# Mutating an antibody Fv against the archaeal replication protein RepA

## The starting design and how it sat

The target was Replication protein RepA from Candidatus Aenigmatarchaeota archaeon; the stretch used here may be one domain of it. The binder was an antibody Fv, a heavy-chain variable domain paired with a light-chain one. Every structure and every outcome below came from a structure prediction model's view of the interface; nothing was measured in the lab.

Target sequence: MFALRYIPKKISEINSKTDSRIAIVGKVIEQGENSFVLEDDSGKVEIESEEEVELNKTVRVFCSLTENQLKADIVQSLNGFDLNLFNKVKELYNKAGV

Starting binder sequence: VH: QVQLQETGGGLVQPGASMKLSCKASGFSLDDYNLYWVRQRPGQGLEWVAWIDFGDGETDYNDKVKGRATITRDTSSNTAYLQMSSLTSEDTAVYYCARGRLFWAYWGQGTTVTVSS VL: DIVLTQTPLTLPVSPGQRATISCRASQSLQSGMLSLLQWYQQKPGQPPKLLVYWASKLQSGVPARFSGSGSGTDFTLTIHPVEPEDFATYFCQQTYSSSVTFGGGTKLEIK

Co-folded model of the target and the binder:
Amino acid sequence: MFALRYIPKKISEINSKTDSRIAIVGKVIEQGENSFVLEDDSGKVEIESEEEVELNKTVRVFCSLTENQLKADIVQSLNGFDLNLFNKVKELYNKAGV
Amino acid sequence: QVQLQETGGGLVQPGASMKLSCKASGFSLDDYNLYWVRQRPGQGLEWVAWIDFGDGETDYNDKVKGRATITRDTSSNTAYLQMSSLTSEDTAVYYCARGRLFWAYWGQGTTVTVSS
Amino acid sequence: DIVLTQTPLTLPVSPGQRATISCRASQSLQSGMLSLLQWYQQKPGQPPKLLVYWASKLQSGVPARFSGSGSGTDFTLTIHPVEPEDFATYFCQQTYSSSVTFGGGTKLEIK
Repeated sequence: MFALRYIPKKISEINSKTDSRIAIVGKVIEQGENSFVLEDDSGKVEIESEEEVELNKTVRVFCSLTENQLKADIVQSLNGFDLNLFNKVKELYNKAGV
Repeated sequence: QVQLQETGGGLVQPGASMKLSCKASGFSLDDYNLYWVRQRPGQGLEWVAWIDFGDGETDYNDKVKGRATITRDTSSNTAYLQMSSLTSEDTAVYYCARGRLFWAYWGQGTTVTVSS
Repeated sequence: DIVLTQTPLTLPVSPGQRATISCRASQSLQSGMLSLLQWYQQKPGQPPKLLVYWASKLQSGVPARFSGSGSGTDFTLTIHPVEPEDFATYFCQQTYSSSVTFGGGTKLEIK
């Protein structure tokens, strides 16, 4: 029995042929009837969801890729999370070689 | 009941100005863009301008830059389009629409006729 | 600006038959897995009515005889079977760019 793992990805890195469980961080920029659109600095993607999400909020979405569609398993609100600061800290760590 | 309602159309002299209004009822514009689109007689749809109701950012079709201004009043849930130096090329039905990546809500349109 | 080219300009069909309308974009409308292409119906004296968004999603209240497909630069609206109320003009729209553009329209006419 294997535990479920979600691989962090940028939207541009999603491969519908090989990916099965991914985690995406982004801003909710649109709400469809049974889906929403998530945007990061690399693109936009539609994610199917049974629950509505709030527009303009930054979220982490744990997705299953089924039938060439992303489906939200978990939507985690990142209230108070500064994505620009997070990316800046990440760049500093990469620069230091850690 | 949700709707968008355009007002302010009518007959206008060449060289004059106009101000159109788009009022939303039954829903909020706060997290959306408000778009103005026009349709000349017997022709297709042409985007004119939009305004982000959240932060007030705007953009304009190049054909109207310099003579068009889109504004918003968040307290009254209303957008405005002002255009100056009108010509016969500006004769059209003007629609407003609310949306972002697709536009589900459209007004009924208001007709502007530029003729002497 | 992104140019949307619709074909045909006029499409005569009989009720009960299939109508197929094409929209071709001057550049890809794909952002990630999202196709930012919509279809609208317009009848004389009325505003456009949203039928399909993001290439293939059917808007609430739109009959299942309407469907959209395509990705990248090539998109199709299909109506099957055509009903008498479907004789109208159809426009595609891209929202990939903040400078939104529409196709020139396809008039569906009774044959």

Residues are numbered sequentially along each chain as shown, not by an antibody numbering scheme.

In the starting model, both chains gripped a face of the target built largely from strands. Heavy-chain Leu101, in CDR-H3, packed against target Ile29, Glu30 and Val37, and its backbone hydrogen-bonded to Glu30. Its neighbor Phe102 lay against Glu30 and Gly32. In CDR-H1, Asp31 and Tyr32 met target Leu55, and Asp31 also hydrogen-bonded to Asn56.

The light chain covered the other side. Ser31 and Gly32 in CDR-L1 hydrogen-bonded to the backbone of target Lys44, while Met33 and Leu34 sat on hydrophobic residues including Val37, Val45 and Leu70. Tyr53 and Trp54 covered Gly32 of the target, and Lys57 formed a salt bridge with Glu46. The site therefore mixed a greasy center with charged residues, both acidic and basic.

## Heavy-chain Phe102 to Ser with light-chain Lys57 to Leu

This double mutant changed the CDR-H3 tip and a CDR-L2 position, and it was predicted to weaken binding severely. The running best remained the starting design. Phe102 had packed on target Glu30 and Gly32, and Lys57 had paired with Glu46. The model placed neither replacement with confidence. Leucine cannot form a salt bridge and serine offers much less surface than phenylalanine, so either loss may have contributed; the pair doesn't say which mattered more.

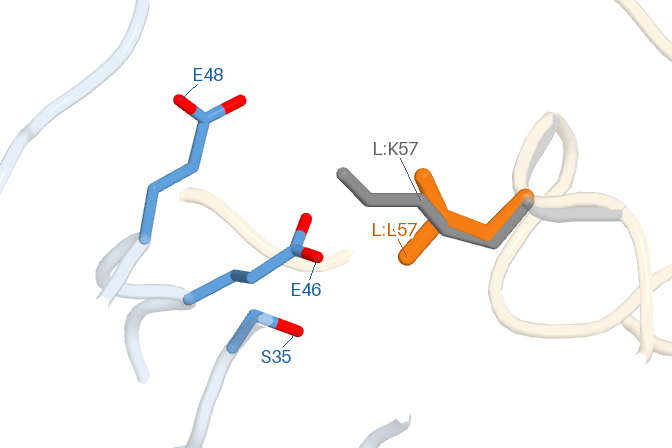
Light-chain Lys57 to Leu, laid onto the earlier design's pose, near target Ser35, Glu46 and Glu48; the old side chain is gray, the new one orange and the target's residues blue. These views use one predicted model apiece and draw its polar contacts as dashes; only those that persist from model to model count as bonds in the text.

## Heavy-chain Arg100 to Tyr with light-chain Ser60 to Asn

With one mutation in CDR-H3 and one in CDR-L2, this mutant ranked far worse, and the running best stood. Neither original residue had done much: Arg100 grazed target Ile29, Glu30 and Asn56, and Ser60 came only marginally near Glu33. Neither new side chain had a reliable position. Losing arginine's positive charge beside an acidic residue is a possible cause, but such thin starting contacts don't account for so large a drop.

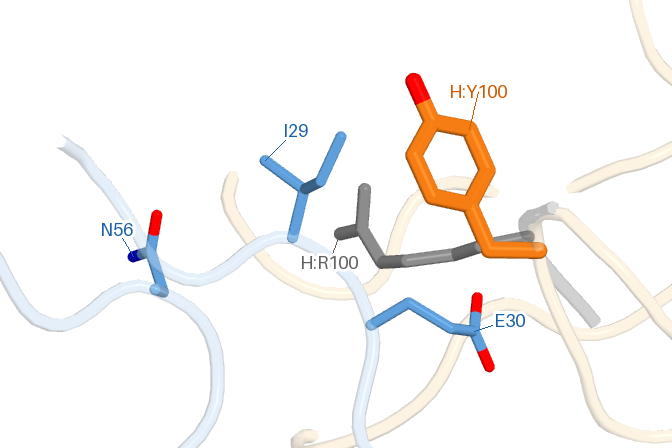
Heavy-chain Arg100 to Tyr, with target Ile29, Glu30 and Asn56.

## Light-chain Tyr53 to Trp with light-chain Ser60 to Ile

Here a framework residue beside CDR-L2 and a residue within that loop changed together. The modelled interaction got weaker, and the mutant was set aside. Tyr53 had packed on target Gly32, with its side chain hydrogen-bonded to the backbone of Glu33; Ser60 had made only slight contact with Glu33. The new poses were uncertain. Tryptophan lacks tyrosine's hydroxyl and isoleucine is greasy next to an acid, so both mutations are plausible suspects, and neither can be singled out.

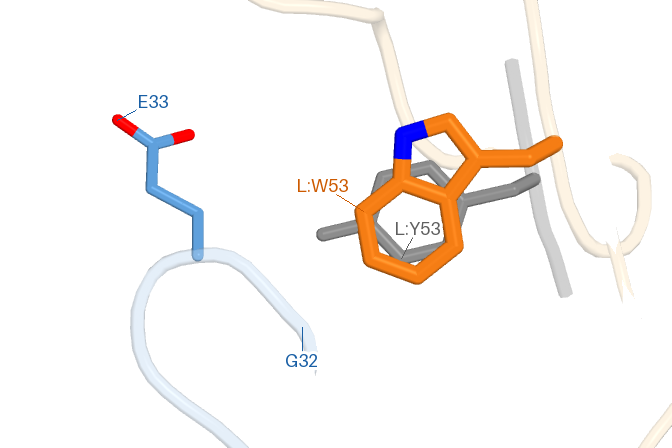
Light-chain Tyr53 to Trp, with target Gly32 and Glu33.

## Heavy-chain Leu101 to Arg

This single mutation in CDR-H3 was predicted to diminish binding drastically, leaving the running best unchanged. Leu101 had been buried against target Ile29, Glu30 and Val37, with a backbone hydrogen bond to Glu30. The model had no trustworthy placement for Arg101. The likeliest reason is that a long, charged side chain fits poorly where leucine had met the hydrophobic Ile29 and Val37, even with an acidic residue nearby.

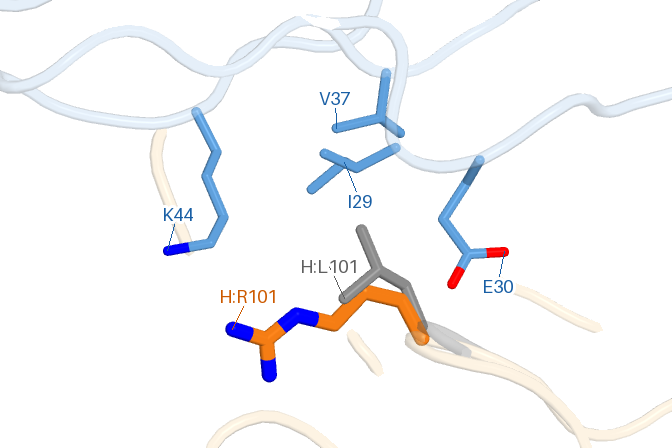
Heavy-chain Leu101 to Arg, with target Ile29, Glu30, Val37 and Lys44.

## Heavy-chain Tyr32 to Met

Swapping this CDR-H1 aromatic for a flexible hydrophobic residue left predicted affinity about level. It brought no gain, so the running best was kept. Tyr32 had packed on target Leu55, and Met32 made only faint contact with the same residue. Since the thinner contact cost little, the model apparently placed little weight on this edge of the interface.

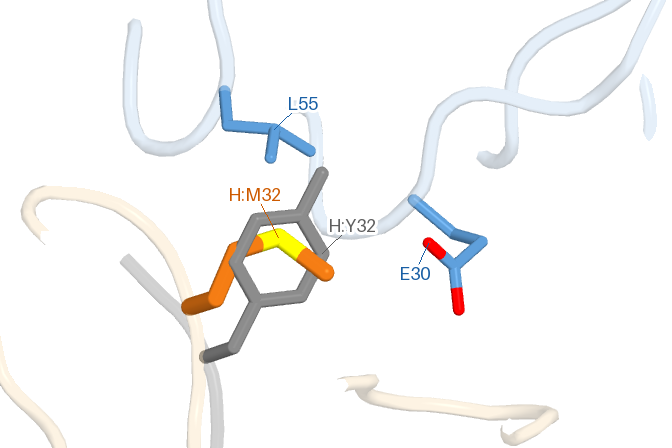
Heavy-chain Tyr32 to Met, with target Glu30 and Leu55.

## Light-chain Gly32 to Leu with light-chain Leu36 to Arg

Both mutations fell in CDR-L1, and together they were predicted to weaken binding by a wide margin. The starting design was still the running best. Gly32 had shared a backbone-to-backbone hydrogen bond with target Lys44, a residue that Leu36 only skimmed. Neither substitute was confidently positioned. Arg36 brought a positive charge toward a lysine, which may have been unfavorable, but Leu32 changed at the same time and its own effect stays unknown.

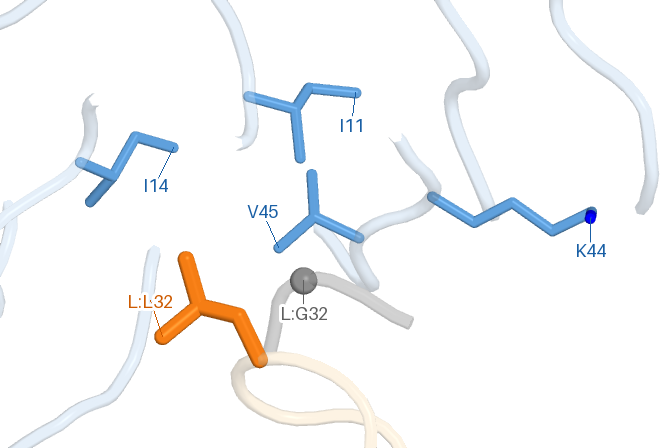
Light-chain Gly32 to Leu, with target Ile11, Ile14, Lys44 and Val45.

## Heavy-chain Arg100 to Tyr with light-chain Ser31 to Met

The CDR-H3 mutation seen earlier now came with a new partner in CDR-L1. This mutant ranked far worse too, and it was not carried forward. Arg100 had again made only light contact with target Ile29, Glu30 and Asn56, whereas Ser31 had packed on Lys44 and hydrogen-bonded to its backbone. The model was unsure of both new side chains. Methionine cannot replace serine's hydroxyl in that bond, which may explain part of the loss, though Tyr100 may share the blame.

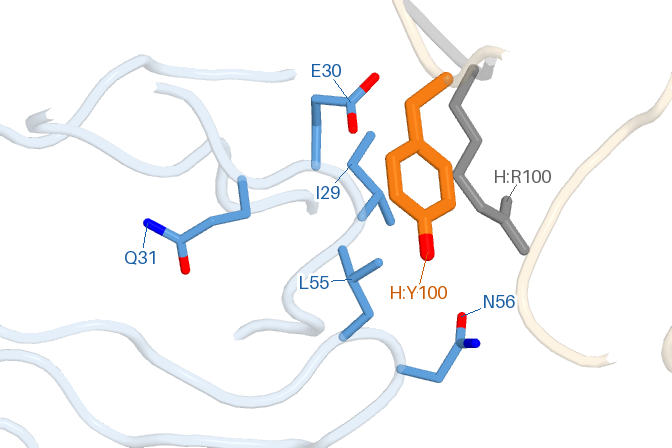
Heavy-chain Arg100 to Tyr, laid onto the earlier design's pose, with target Ile29, Glu30, Gln31, Leu55 and Asn56.

## Heavy-chain Leu101 to Phe

Phenylalanine kept this CDR-H3 position hydrophobic but made it larger and aromatic. Predicted affinity decreased sharply, and the running best did not move. The leucine's packing on target Ile29, Glu30 and Val37, and its backbone bond to Glu30, gave way to a side chain without a dependable pose. Because Phe101 was still greasy, extra bulk is the simplest explanation: the space may suit leucine and little that is larger.

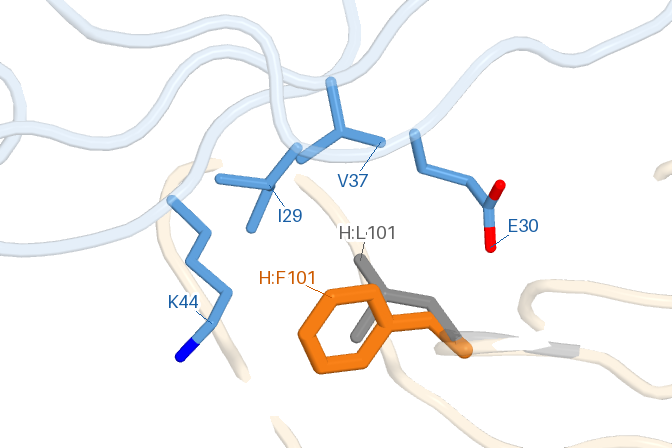
Heavy-chain Leu101 to Phe, laid onto the earlier design's pose, with target Ile29, Glu30, Val37 and Lys44.

## Light-chain Ser31 to Arg with light-chain Tyr53 to Arg

Two arginines entered the light chain, one in CDR-L1 and one in the framework, and the modelled interaction became much weaker. The running best was retained. Ser31 had contacted target Lys44 and bonded to its backbone, while Tyr53 had packed on Gly32 and bonded to the backbone of Glu33. Confidence in both new positions was lacking. Arg31 would put like charge near Lys44, a reasonable cause for concern, but the double mutant cannot separate that from the loss of Tyr53.

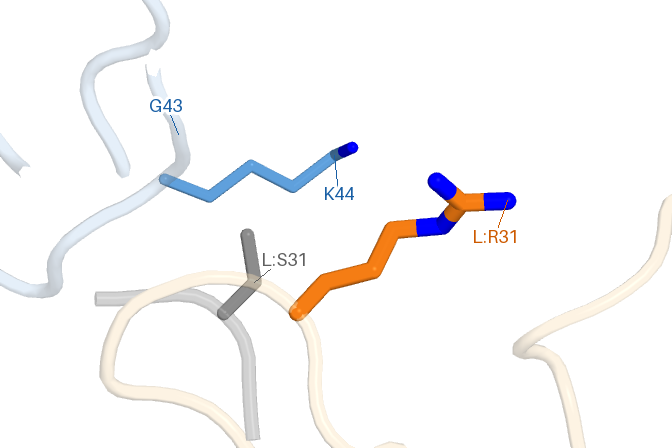
Light-chain Ser31 to Arg, with target Gly43 and Lys44.

## Light-chain Ser31 to Ala

Tested alone, this small trim in CDR-L1 was predicted to weaken binding, and the mutant was dropped. Ser31 had packed on target Lys44 while its side chain hydrogen-bonded to that residue's backbone. Ala31 had no confident placement. Alanine is close to serine in size but has no hydroxyl, so the result suggests that the lost hydrogen bond mattered.

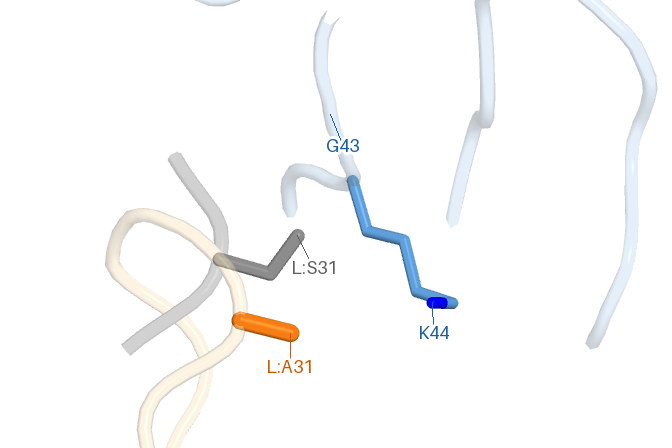
Light-chain Ser31 to Ala, with target Gly43 and Lys44.

## Light-chain Gly32 to Asn

Giving this CDR-L1 glycine a polar side chain was predicted to strengthen binding, and the mutant became the running best. Gly32 had offered only its backbone, bonded to the backbone of target Lys44. Asn32 instead used its side chain to hydrogen-bond to the backbone of Ile11, and it packed on Val45. Nearby, light-chain Met33 exchanged contact with Val45 for contact with Leu65. The probable benefit was a side chain reaching target surface that glycine could not.

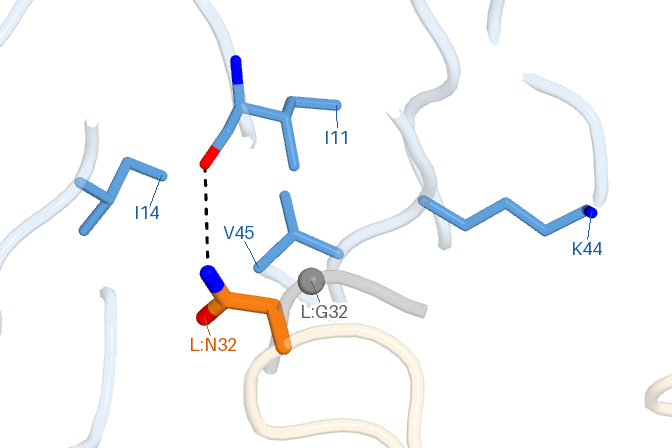
Light-chain Gly32 to Asn, with target Ile11, Ile14, Lys44 and Val45.

## Heavy-chain Leu101 to Phe again

The same CDR-H3 mutation, now made beside light-chain Asn32, again ranked far worse, so the Asn32 design stayed in front. In this background Leu101 packed on target Lys44 as well as Ile29, Glu30 and Val37, and kept its backbone bond to Glu30. Phe101 once more lacked a confident pose. The repeat fits the earlier inference that the larger ring is poorly accommodated.

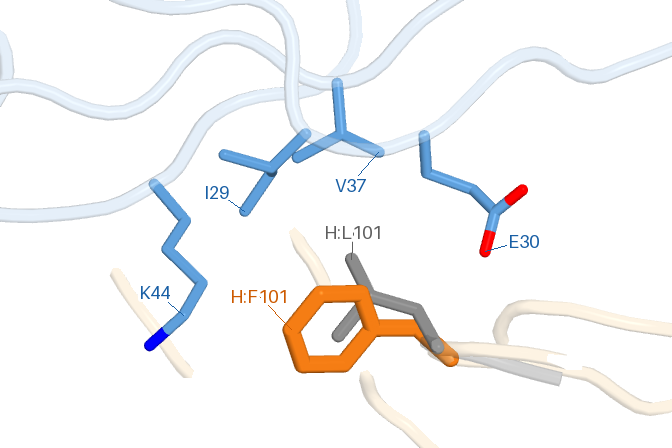
Heavy-chain Leu101 to Phe, with target Ile29, Glu30, Val37 and Lys44.

## Heavy-chain Phe102 to Lys with light-chain Asn32 to Thr

This pair, one mutation in CDR-H3 and one in CDR-L1, was predicted to boost binding and became the running best. Phe102 had packed on target Glu30. Lys102 kept that contact, added a backbone hydrogen bond to Glu30, and reached the backbone of Gln31 with its side chain. Thr32 gave up asparagine's bond to Ile11 but packed on Ile11, Ile14 and Val45.

Two contacts disappeared elsewhere: heavy-chain Arg100 with the backbone of Ile29, and light-chain Leu34 with Glu46. A positive lysine beside Glu30 is sensible chemistry, as is threonine's methyl group among hydrophobic residues, but the gain belongs to the pair.

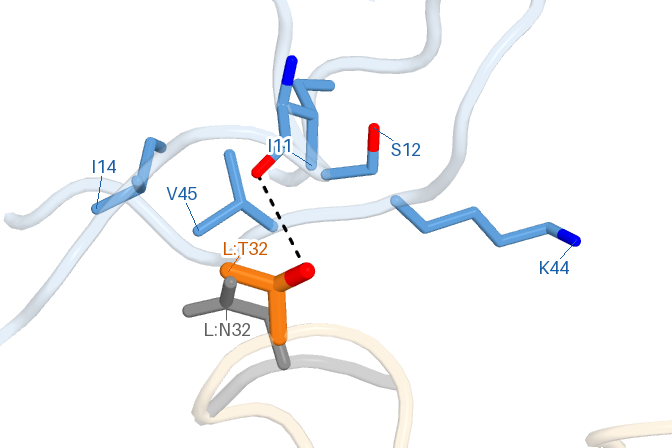
Light-chain Asn32 to Thr, with target Ile11, Ser12, Ile14, Lys44 and Val45.

## Light-chain Ser31 to Val

Valine at this CDR-L1 position made the mutant rank worse, and the running best held. Ser31 had combined packing on target Lys44 with a hydrogen bond to its backbone; Val31 kept only the packing. Thr32 gained a backbone-to-backbone bond with Lys44 and Met33 regained Val45, but contacts from heavy-chain Leu101 and light-chain Leu34 to Lys44, and from Thr32 to Ile14, were lost. As with alanine, the missing hydroxyl is the likely reason.

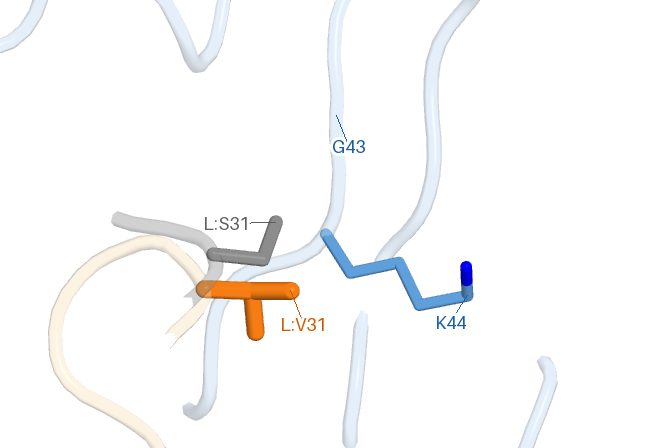
Light-chain Ser31 to Val, with target Gly43 and Lys44.

## Light-chain Tyr53 to Trp

On its own, this framework mutation left predicted affinity roughly where it was, so it was not adopted. Tyr53 had packed on target Gly32 and hydrogen-bonded to the backbone of Glu33. Trp53 lost that bond but packed on both residues, while Leu34 let go of Val45. Broader aromatic contact may have made up for the missing bond.

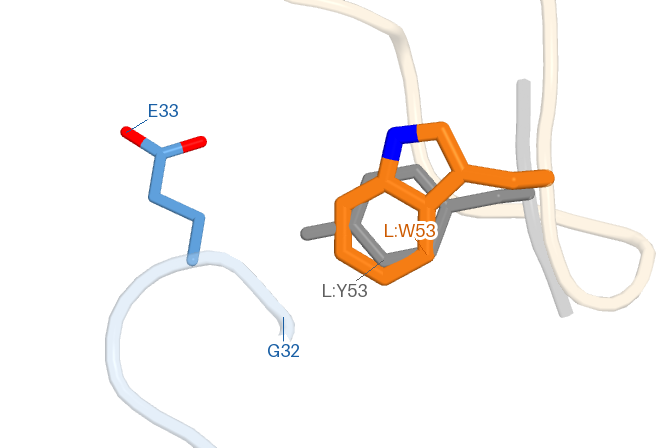
Light-chain Tyr53 to Trp, with target Gly32 and Glu33.

## Heavy-chain Asp31 to Tyr

Replacing this CDR-H1 acid with an aromatic residue produced no clear change in predicted binding, and the running best continued unaltered. Asp31 had packed on target Leu55 and hydrogen-bonded to Asn56. Tyr31 packed on both, without the hydrogen bond, and heavy-chain Arg100 lost its own bond to Asn56. Added packing may have balanced the lost polar contacts.

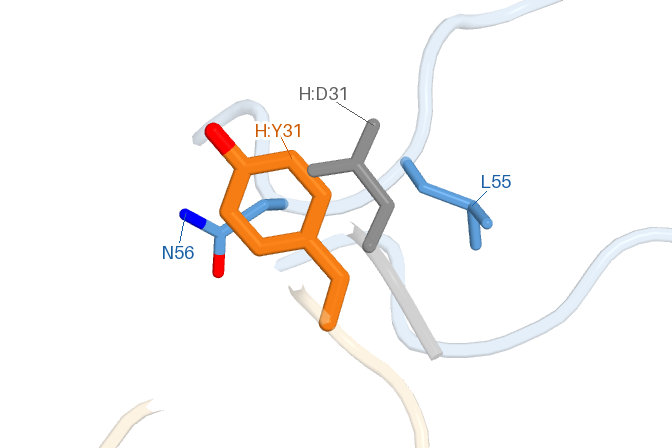
Heavy-chain Asp31 to Tyr, with target Leu55 and Asn56.

## Heavy-chain Asn33 to Trp

This CDR-H1 mutation was predicted to strengthen binding, and the mutant took over as the running best. Neither Asn33 nor Trp33 held a steady contact with the target, so any benefit had to be indirect. Around it, Arg100 exchanged its hydrogen bond to target Asn56 for a salt bridge with Glu39. Asp31 lost its packing on Leu55 and now met Asn56 through its backbone rather than its side chain. The large tryptophan may have shifted its neighbors, but the contacts don't prove that.

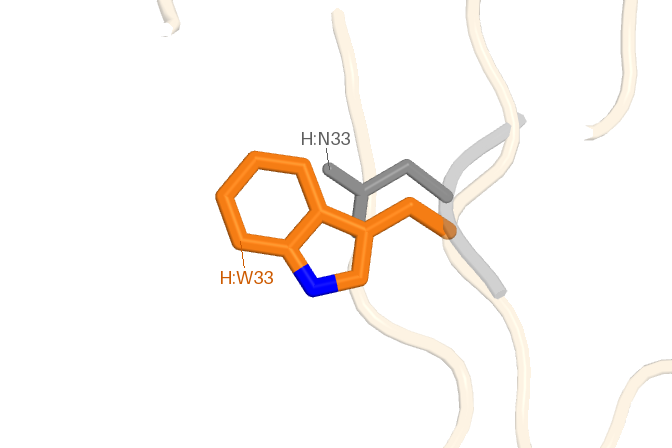
Heavy-chain Asn33 to Trp, with no target residue close enough to be drawn.

## Light-chain Thr32 to Lys

Lysine at this CDR-L1 position ranked about the same as threonine, so Thr32 was kept. Thr32 had packed on target Ile11, Ile14 and Val45. Lys32 packed on Ile11, Ser12 and Val45, and its side chain hydrogen-bonded to the backbones of Ser12 and Ile14. The new polar contacts probably offset the reduced hydrophobic packing.

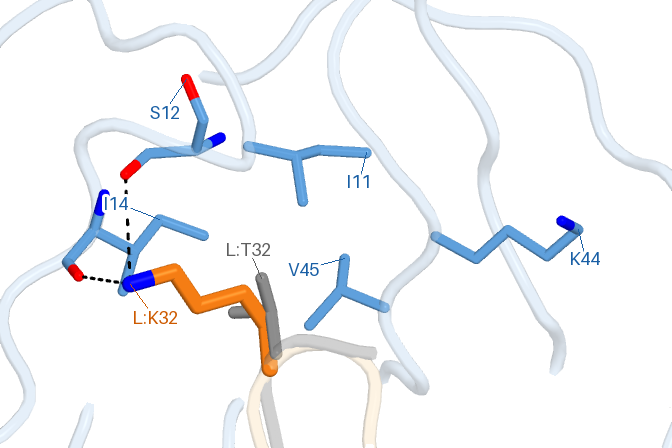
Light-chain Thr32 to Lys, with target Ile11, Ser12, Ile14, Lys44 and Val45.

## The final design

The overall best was the mutant carrying heavy-chain Trp33 and Lys102 with light-chain Thr32. It ranked far better than the starting design, and its interface was modelled with confidence.

Final binder sequence: VH: QVQLQETGGGLVQPGASMKLSCKASGFSLDDYWLYWVRQRPGQGLEWVAWIDFGDGETDYNDKVKGRATITRDTSSNTAYLQMSSLTSEDTAVYYCARGRLKWAYWGQGTTVTVSS VL: DIVLTQTPLTLPVSPGQRATISCRASQSLQSTMLSLLQWYQQKPGQPPKLLVYWASKLQSGVPARFSGSGSGTDFTLTIHPVEPEDFATYFCQQTYSSSVTFGGGTKLEIK

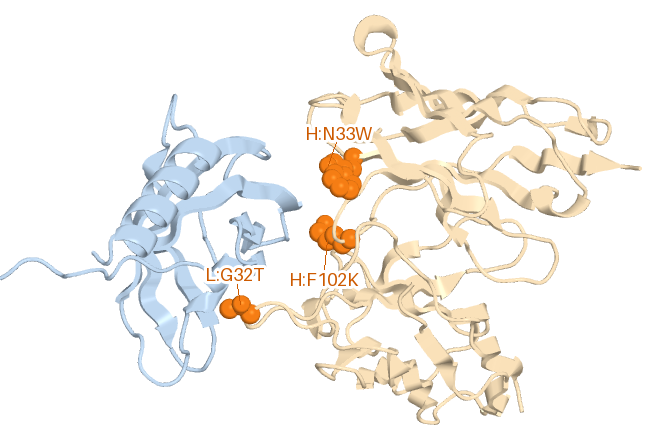
The whole final complex, with the target pale blue, the binder pale orange and the side chains that differ from the start shown as orange spheres.

## What this target wants from a binder

The predictions favored a medium-sized hydrophobic residue at the center. Heavy-chain Leu101 lay against target Ile29 and Val37, and both a charged arginine and a bulkier phenylalanine were heavily penalized there, each as a single mutation. This was the clearest lesson of the run.

At light-chain position 31, they favored a small side chain with a hydroxyl, able to bond to the backbone of target Lys44. Alanine and valine each ranked worse alone; methionine and arginine failed only in company, so their own cost is less certain.

Next door, light-chain position 32 favored a side chain that reached the target surface around Ile11 and Val45. Asparagine improved on glycine, threonine was part of a further gain, and lysine matched threonine. Leucine failed beside Arg36, which leaves its own merit open.

Around the acidic residues, positive charge looked useful. Heavy-chain Lys102 met Glu30, Arg100 reached Glu39, and light-chain Lys57 paired with Glu46 and Glu48 in the final model. The support is softer here, because mutations at these three positions were only ever tested in pairs.

The edges were more forgiving. Heavy-chain positions 31 and 32 each accepted a substitution with little change, and light-chain position 53 accepted tryptophan when tested alone. Arginine at 53 was tried only beside Arg31, in a mutant that fared badly. Light-chain Met33, Leu34 and Trp54 contributed hydrophobic contacts throughout but were never mutated, so their importance is inferred from the models alone. Heavy-chain Trp33 is a reminder that a residue without steady target contact can still shift the prediction.

For a next design, the predictions favor keeping Leu101 and light-chain Ser31, filling the surface near Ile11, and matching the target's acids with lysine or arginine. They advise against bulk or charge at the Leu101 position, and against giving up the hydroxyl beside Lys44.